# Side-chain swaps in a nanobody against Gar1

A phenylalanine ends the target chain, offering an aromatic ring just beyond a helix of mixed hydrophobic and charged residues. The target is Gar1, an H/ACA RNA-protein complex protein from TACK group archaea, and the binder is a nanobody. All structures and binding outcomes here are computed, with none measured by experiment.

Target sequence: MRKIGRIEKVTRSRNFLVKAEGVIFSDPKDAPILSEDLRMLGIVRDVIGPVDSPYLLVKILVPLDKASEFVGKDVYMPSSKKEWRTLSEKIKREF

Starting nanobody: QVQLQESGGGLVQPGGSLRLSCAASGLTISLYTMSWYRQAPGKERELVATTPPLGASAQYADSVKGRFTISRDNAKNTVSLQMNSLKPEDTAVYYCNLRIYFLERTREYWGQGTQVTVSS

Numbering runs sequentially along each chain, without an antibody scheme, and residues belong to the binder unless assigned to the target.

In the starting model, CDR1 lies against the helix, where Thr28 and Tyr32 hydrogen-bond to target Glu94. CDR2 meets the target loop around Glu36, Asp37 and Leu38. CDR3 spans both regions: Tyr101 rests on target Asp37 and Arg39, while Ile100, Phe102, Arg105 and Arg107 surround the target's terminal Phe95. Each variant is built on the running best and compared with it.

## Tyr101 to Trp, Phe102 to Trp, Arg105 to Met, Arg107 to Val

Predicted affinity decreases sharply with these four swaps. Two contacting rings grow, and Val107 lacks the arginine side chain's capacity to hydrogen-bond to the backbone of target Phe95. The variant cannot be placed reliably, so crowding and a lost bond are only possible causes.

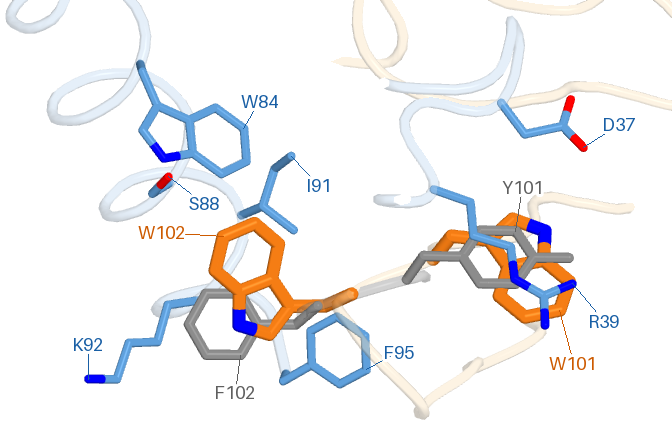
Phe102 to Trp and Tyr101 to Trp near target Asp37, Arg39, Ile91 and Phe95, with old side chains gray, new ones orange and target residues blue. In every panel, a dashed line is a polar contact in that particular model; only those that persist from model to model count as bonds in the text.

## Leu31 to Phe, Arg105 to Ile

This pair is predicted to bind far worse. Phe31 keeps target Leu87 and Lys90 but loses Leu38, while Ile105 adds target Lys92. Contacts with target Phe95 rearrange: Leu27 and Tyr32 reach it, but Phe102 and the Arg107 hydrogen bond let go. That disturbance of CDR3 may explain the cost.

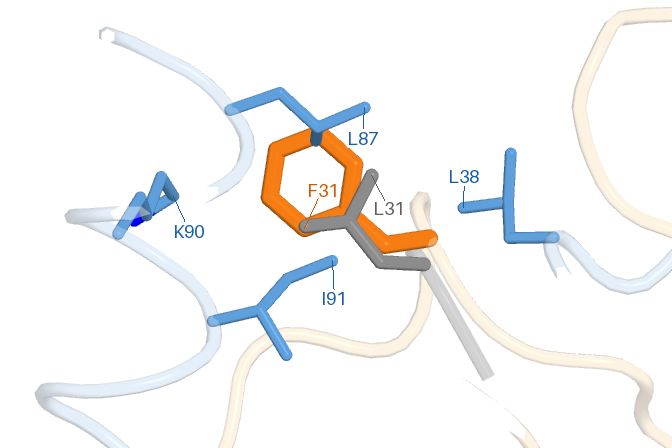
Leu31 to Phe among target Leu38, Leu87, Lys90 and Ile91.

## Leu31 to Phe, Thr33 to Val, Tyr101 to Val, Glu104 to Lys

The result is a large decrease in predicted affinity, with no dependable model of the complex. Thr33 and Glu104 only graze the target beforehand, whereas Tyr101 covers target Asp37 and Arg39. Valine may be too short for that job, although its effect is not isolated.

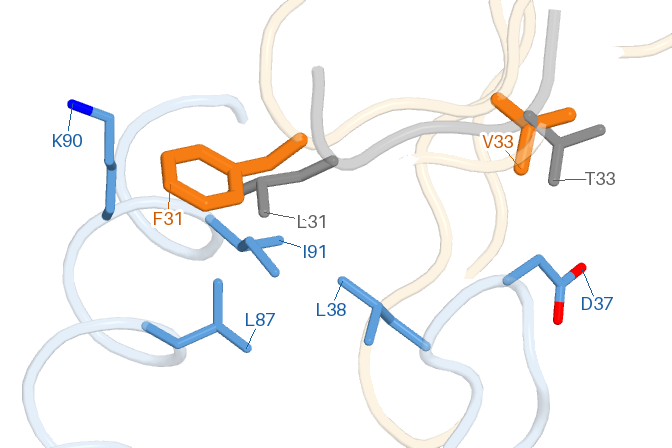
Leu31 to Phe and Thr33 to Val near target Asp37, Leu38 and Leu87.

## Pro52 to Thr, Pro53 to Ala, Tyr101 to Arg, Leu103 to Gly

Together these swaps are predicted to bind much worse. Arg101 forms a salt bridge with target Asp37 but also approaches the positive target Arg39, which may offset the attraction. Ala53 gives up proline's contacts with target Asp37 and Leu38, and CDR1 loosens too.

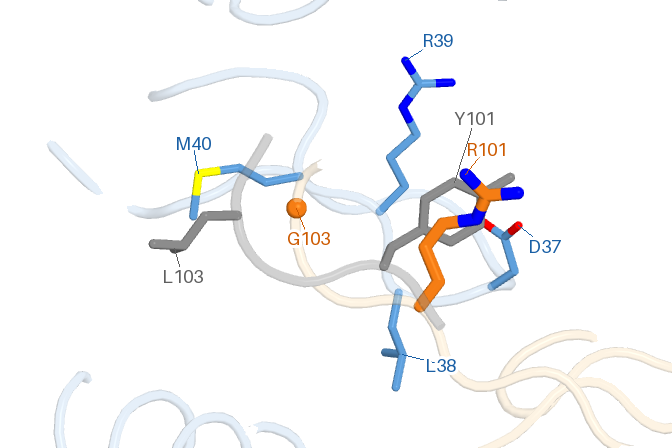
Tyr101 to Arg and Leu103 to Gly beside target Asp37, Arg39 and Met40.

## Ile100 to Arg, Phe102 to Tyr

Predicted affinity decreases. Tyr102 preserves the old ring's contacts, and Arg100 adds hydrogen bonds to the target backbone at Ile91 and Glu94. However, Leu27 and the Thr28 backbone lose their hold on target Glu94, suggesting that the new bonds come at the expense of existing ones.

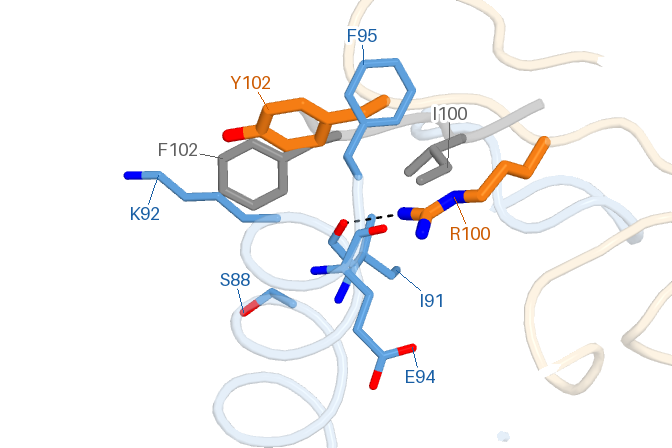
Phe102 to Tyr and Ile100 to Arg against target Ile91, Glu94 and Phe95.

## Pro53 to Leu, Tyr101 to Leu

With two new leucines, the nanobody is predicted to bind far worse, and its placement becomes uncertain. Both original residues lie against the target loop around Asp37. Proline's rigidity and tyrosine's flat face may provide a fit that leucine cannot copy.

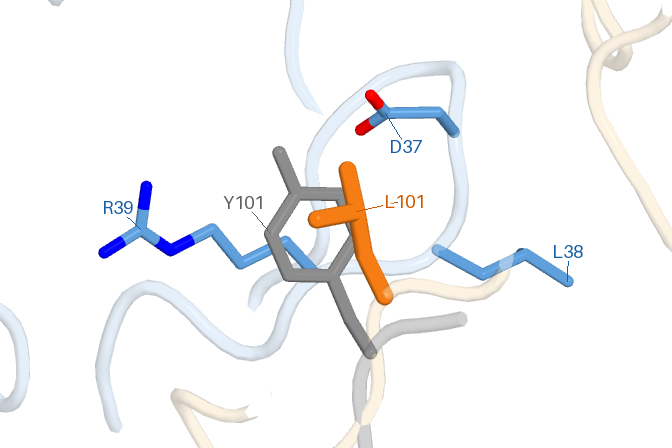
Tyr101 to Leu beside target Asp37, Leu38 and Arg39.

## Tyr32 to Met, Ile100 to Leu

Here predicted affinity decreases steeply. Leu100 touches more of the helix, but Met32 loses tyrosine's contact with target Ile91 and its hydrogen bond to target Glu94. The Thr28 backbone bond to that glutamate also disappears. Extra hydrophobic contact apparently does not repay the loss of polar partners.

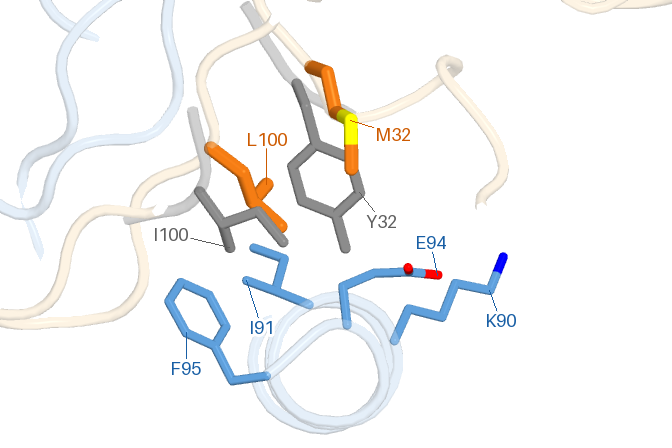
Ile100 to Leu and Tyr32 to Met near target Ile91, Glu94 and Phe95.

## Glu104 to Asp

Shortening this acid leaves predicted affinity about the same. Glutamate only brushes target Leu61, and aspartate keeps the charge without making a lasting contact, so little seems to be at stake. The starting design remains the running best.

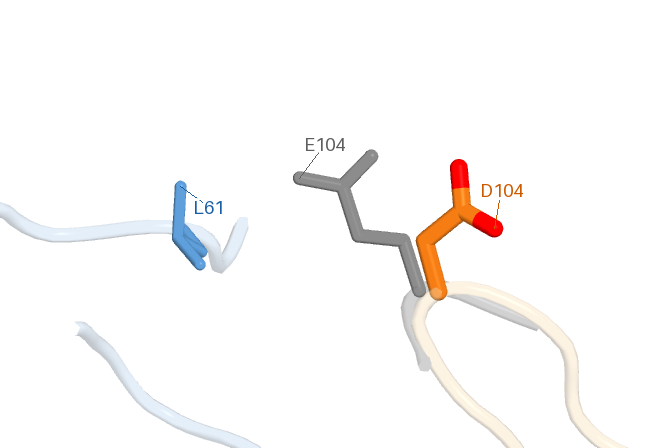
Glu104 to Asp near target Leu61.

## Glu104 to Thr

With threonine here, predicted affinity increases, and the swap is carried forward. Thr104 settles against target Leu61, plausibly because a small, uncharged side chain with a methyl group suits leucine better than either acid does. Its neighbors gain contacts too: Phe102 with target Ser88, and Leu103 with target Met40 and Trp84.

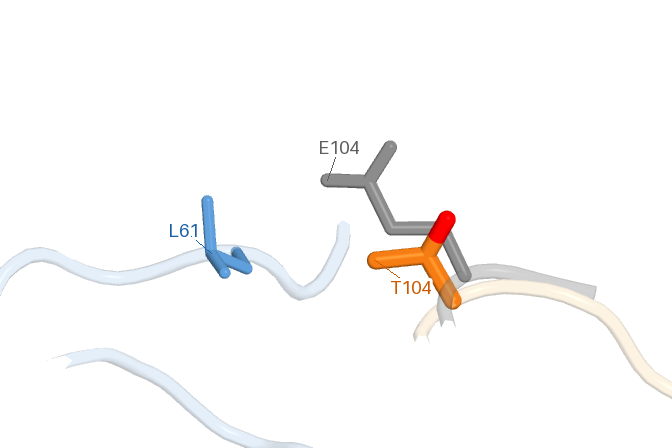
Glu104 to Thr near target Leu61.

## Phe102 to Val

This single swap is predicted to bind far worse. Phenylalanine spans target Ser88, Ile91, Lys92 and Phe95, a surface probably too broad for valine. No trustworthy arrangement emerges to show the new contacts.

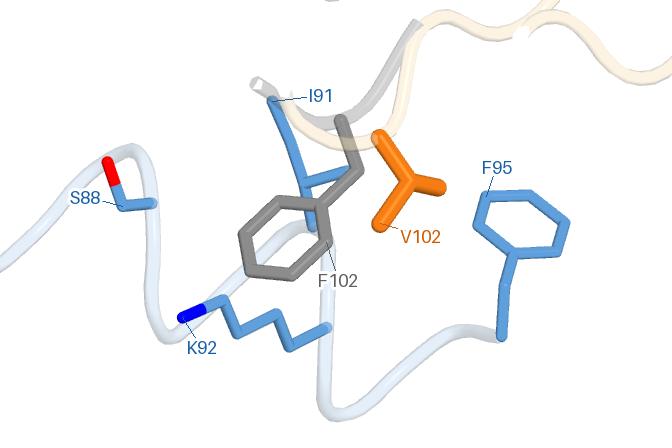
Phe102 to Val against target Ser88, Ile91, Lys92 and Phe95.

## Phe102 to Tyr, Thr106 to Arg

The variant is predicted to bind better and becomes the running best, with Thr104 retained. Tyr102 keeps the ring's partners, and Arg106, like threonine, only skims target Phe95. Meanwhile, target Asp37 exchanges a hydrogen bond from Thr33 for a salt bridge with Arg99. The swapped residues' own contacts do not explain the gain.

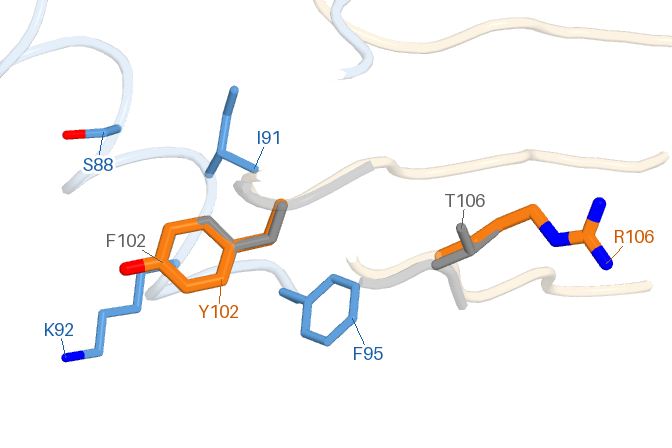
Phe102 to Tyr and Thr106 to Arg near target Ser88, Ile91, Lys92 and Phe95.

## Leu103 to Phe, Arg105 to Leu

Predicted affinity decreases greatly, and the bound geometry is unresolved. In the running best, Leu103 nestles against target Met40 and Trp84, sharing a backbone hydrogen bond with the former, while Arg105 lies on target Phe95. Either swap could upset this close fit.

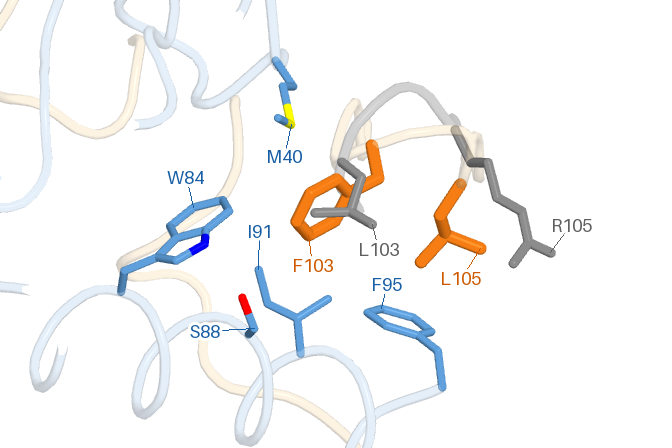
Leu103 to Phe and Arg105 to Leu near target Met40, Trp84 and Phe95.

## Tyr101 to Arg, Arg107 to Asn

Much worse binding is predicted for this pair. Arg101 would bring positive charge toward target Arg39, and Asn107 may be too short to reach the backbone of target Phe95. Without a reliable structure, both explanations are tentative.

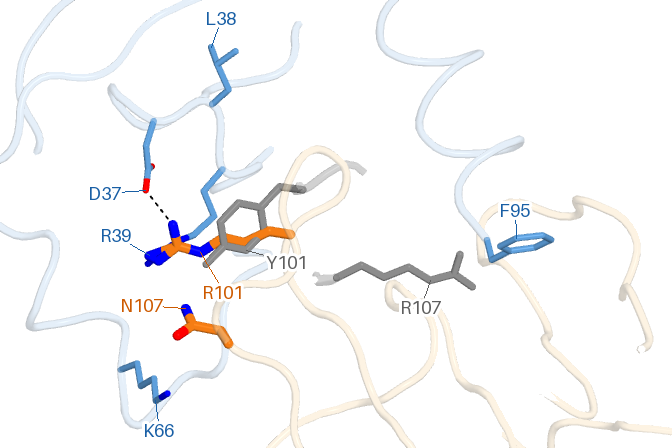
Tyr101 to Arg and Arg107 to Asn near target Asp37, Arg39 and Phe95.

## Leu27 to Phe, Thr28 to Ile, Arg99 to Tyr, Tyr109 to Arg

These swaps decrease predicted affinity markedly, and the nanobody shifts on the target. Position 28 loses hydrogen bonds to target Lys90 and Glu94, position 99 its salt bridge with target Asp37, and position 109 its bond to the backbone of target Phe95. New packing by Phe27 and Ile28 seems insufficient compensation.

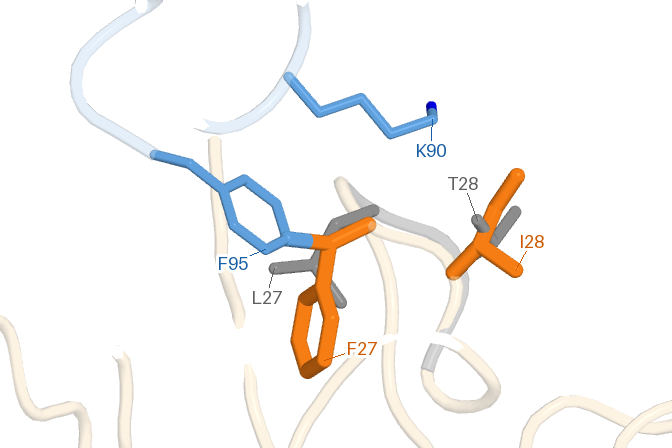
Thr28 to Ile and Leu27 to Phe near target Lys90 and Phe95, with the old binder laid onto the new pose.

## Pro52 to Tyr, Glu108 to Asp

Predicted affinity is essentially unchanged, so the running best stands. Tyr52 keeps target Glu36 and extends to Asp37, but the Arg99 salt bridge is lost, and these effects may cancel. Neither acid at position 108 makes a steady contact.

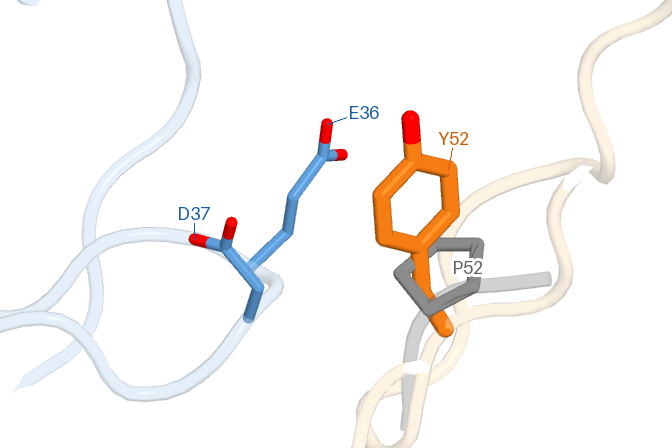
Pro52 to Tyr beside target Glu36 and Asp37.

## Leu31 to Phe

Alone, this swap is predicted to bind about equally well and is not kept. The ring retains target Leu87 and Lys90 while giving up Leu38 and Ile91. This tolerance suggests that the earlier Phe31 variants suffer from their accompanying swaps, though the background differs.

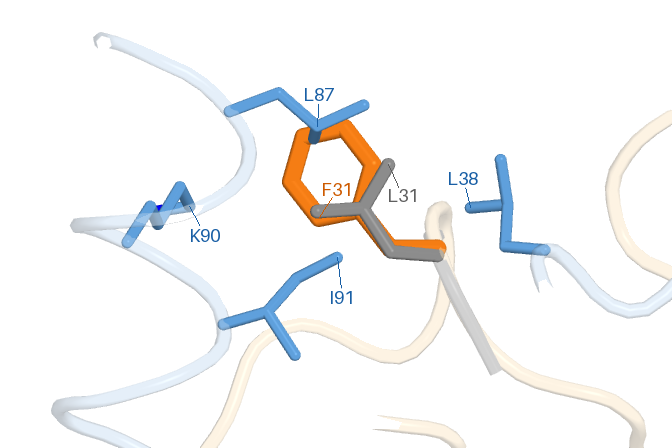
Leu31 to Phe among target Leu38, Leu87, Lys90 and Ile91.

## Leu103 to Asp

Aspartate here brings a large decrease in predicted affinity, and no convincing complex forms in the model. Leucine's partners, target Met40 and Trp84, are hydrophobic. A carboxylate beside them would probably shed water with little in return.

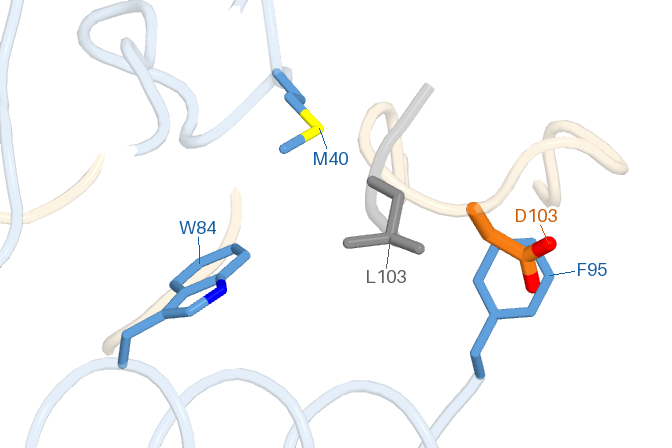
Leu103 to Asp near target Met40, Trp84 and Phe95, with the variant laid onto the earlier design's pose.

## Ser30 to Glu, Tyr32 to Lys, Pro52 to Tyr, Arg99 to Val

Predicted affinity increases, and all four swaps enter the running best. Glu30 forms a salt bridge with target Lys90, where serine has no stable contact. Lys32 replaces tyrosine's hydrogen bond to target Glu94 with another salt bridge, supplying the polar partner that methionine cannot. Tyr52 reaches target Asp37 as Val99 abandons it. Charge pairing along the helix is a plausible source of the gain, but no swap is isolated.

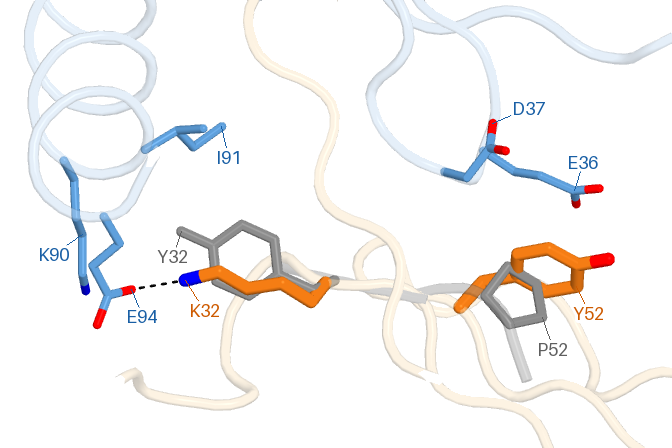
Tyr32 to Lys and Pro52 to Tyr near target Glu36, Asp37, Lys90 and Glu94.

## Tyr101 to Arg

On its own, this swap is predicted to bind far worse and is discarded. The new contacts are uncertain, but every variant lacking Tyr101 fares poorly, whether the replacement is charged or neutral. Losing tyrosine's fit over target Asp37 and Arg39 is therefore a likelier common cause than repulsion alone.

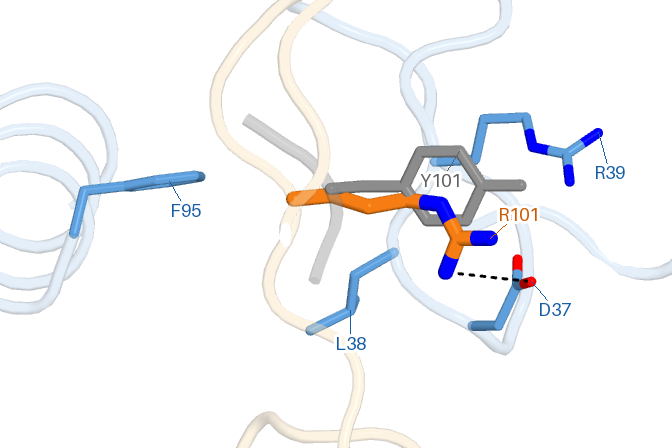
Tyr101 to Arg near target Asp37, Leu38, Arg39 and Phe95.

## The resulting design

The overall best carries Glu30, Lys32, Tyr52, Val99, Tyr102, Thr104 and Arg106. It is predicted to bind far better than the start, with a confidently modelled interface.

Final sequence: QVQLQESGGGLVQPGGSLRLSCAASGLTIELKTMSWYRQAPGKERELVATTYPLGASAQYADSVKGRFTISRDNAKNTVSLQMNSLKPEDTAVYYCNLVIYYLTRRREYWGQGTQVTVSS

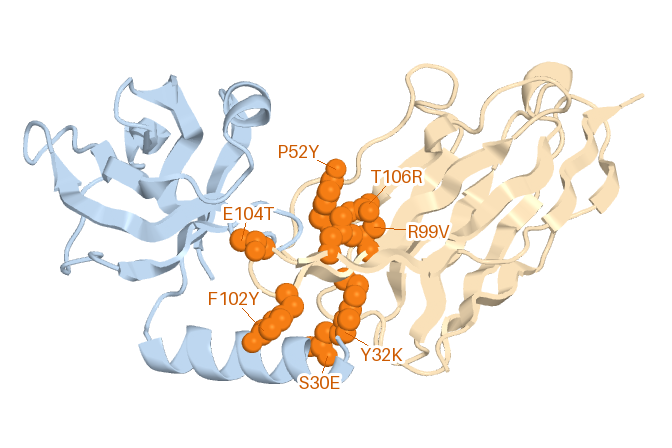
The final complex, with the target pale blue, the binder pale orange and side chains that differ from the start as orange spheres.

## What Gar1 wants from a binder

In CDR3, the predictions favor tyrosine at 101 over target Asp37 and Arg39, phenylalanine or tyrosine at 102 against the helix, leucine at 103 beside target Trp84, and a small neutral threonine at 104 by target Leu61. Single swaps support the importance of all four positions. Ile100, Arg105 and Arg107 enclose target Phe95 and appear worth keeping, though that evidence comes from combined swaps.

In CDR1, the favored arrangement pairs Glu30 and Lys32 with target Lys90 and Glu94, preserves the Thr28 backbone hydrogen bond, and keeps a hydrophobic residue at 31. In CDR2, Pro53 and Leu54 cover target Leu38, while position 52 accepts proline or tyrosine.

The predictions disfavor arginine at 101, valine at 102 and an acid at 103, as well as trading the polar bonds to target Glu94 for extra hydrophobic contact.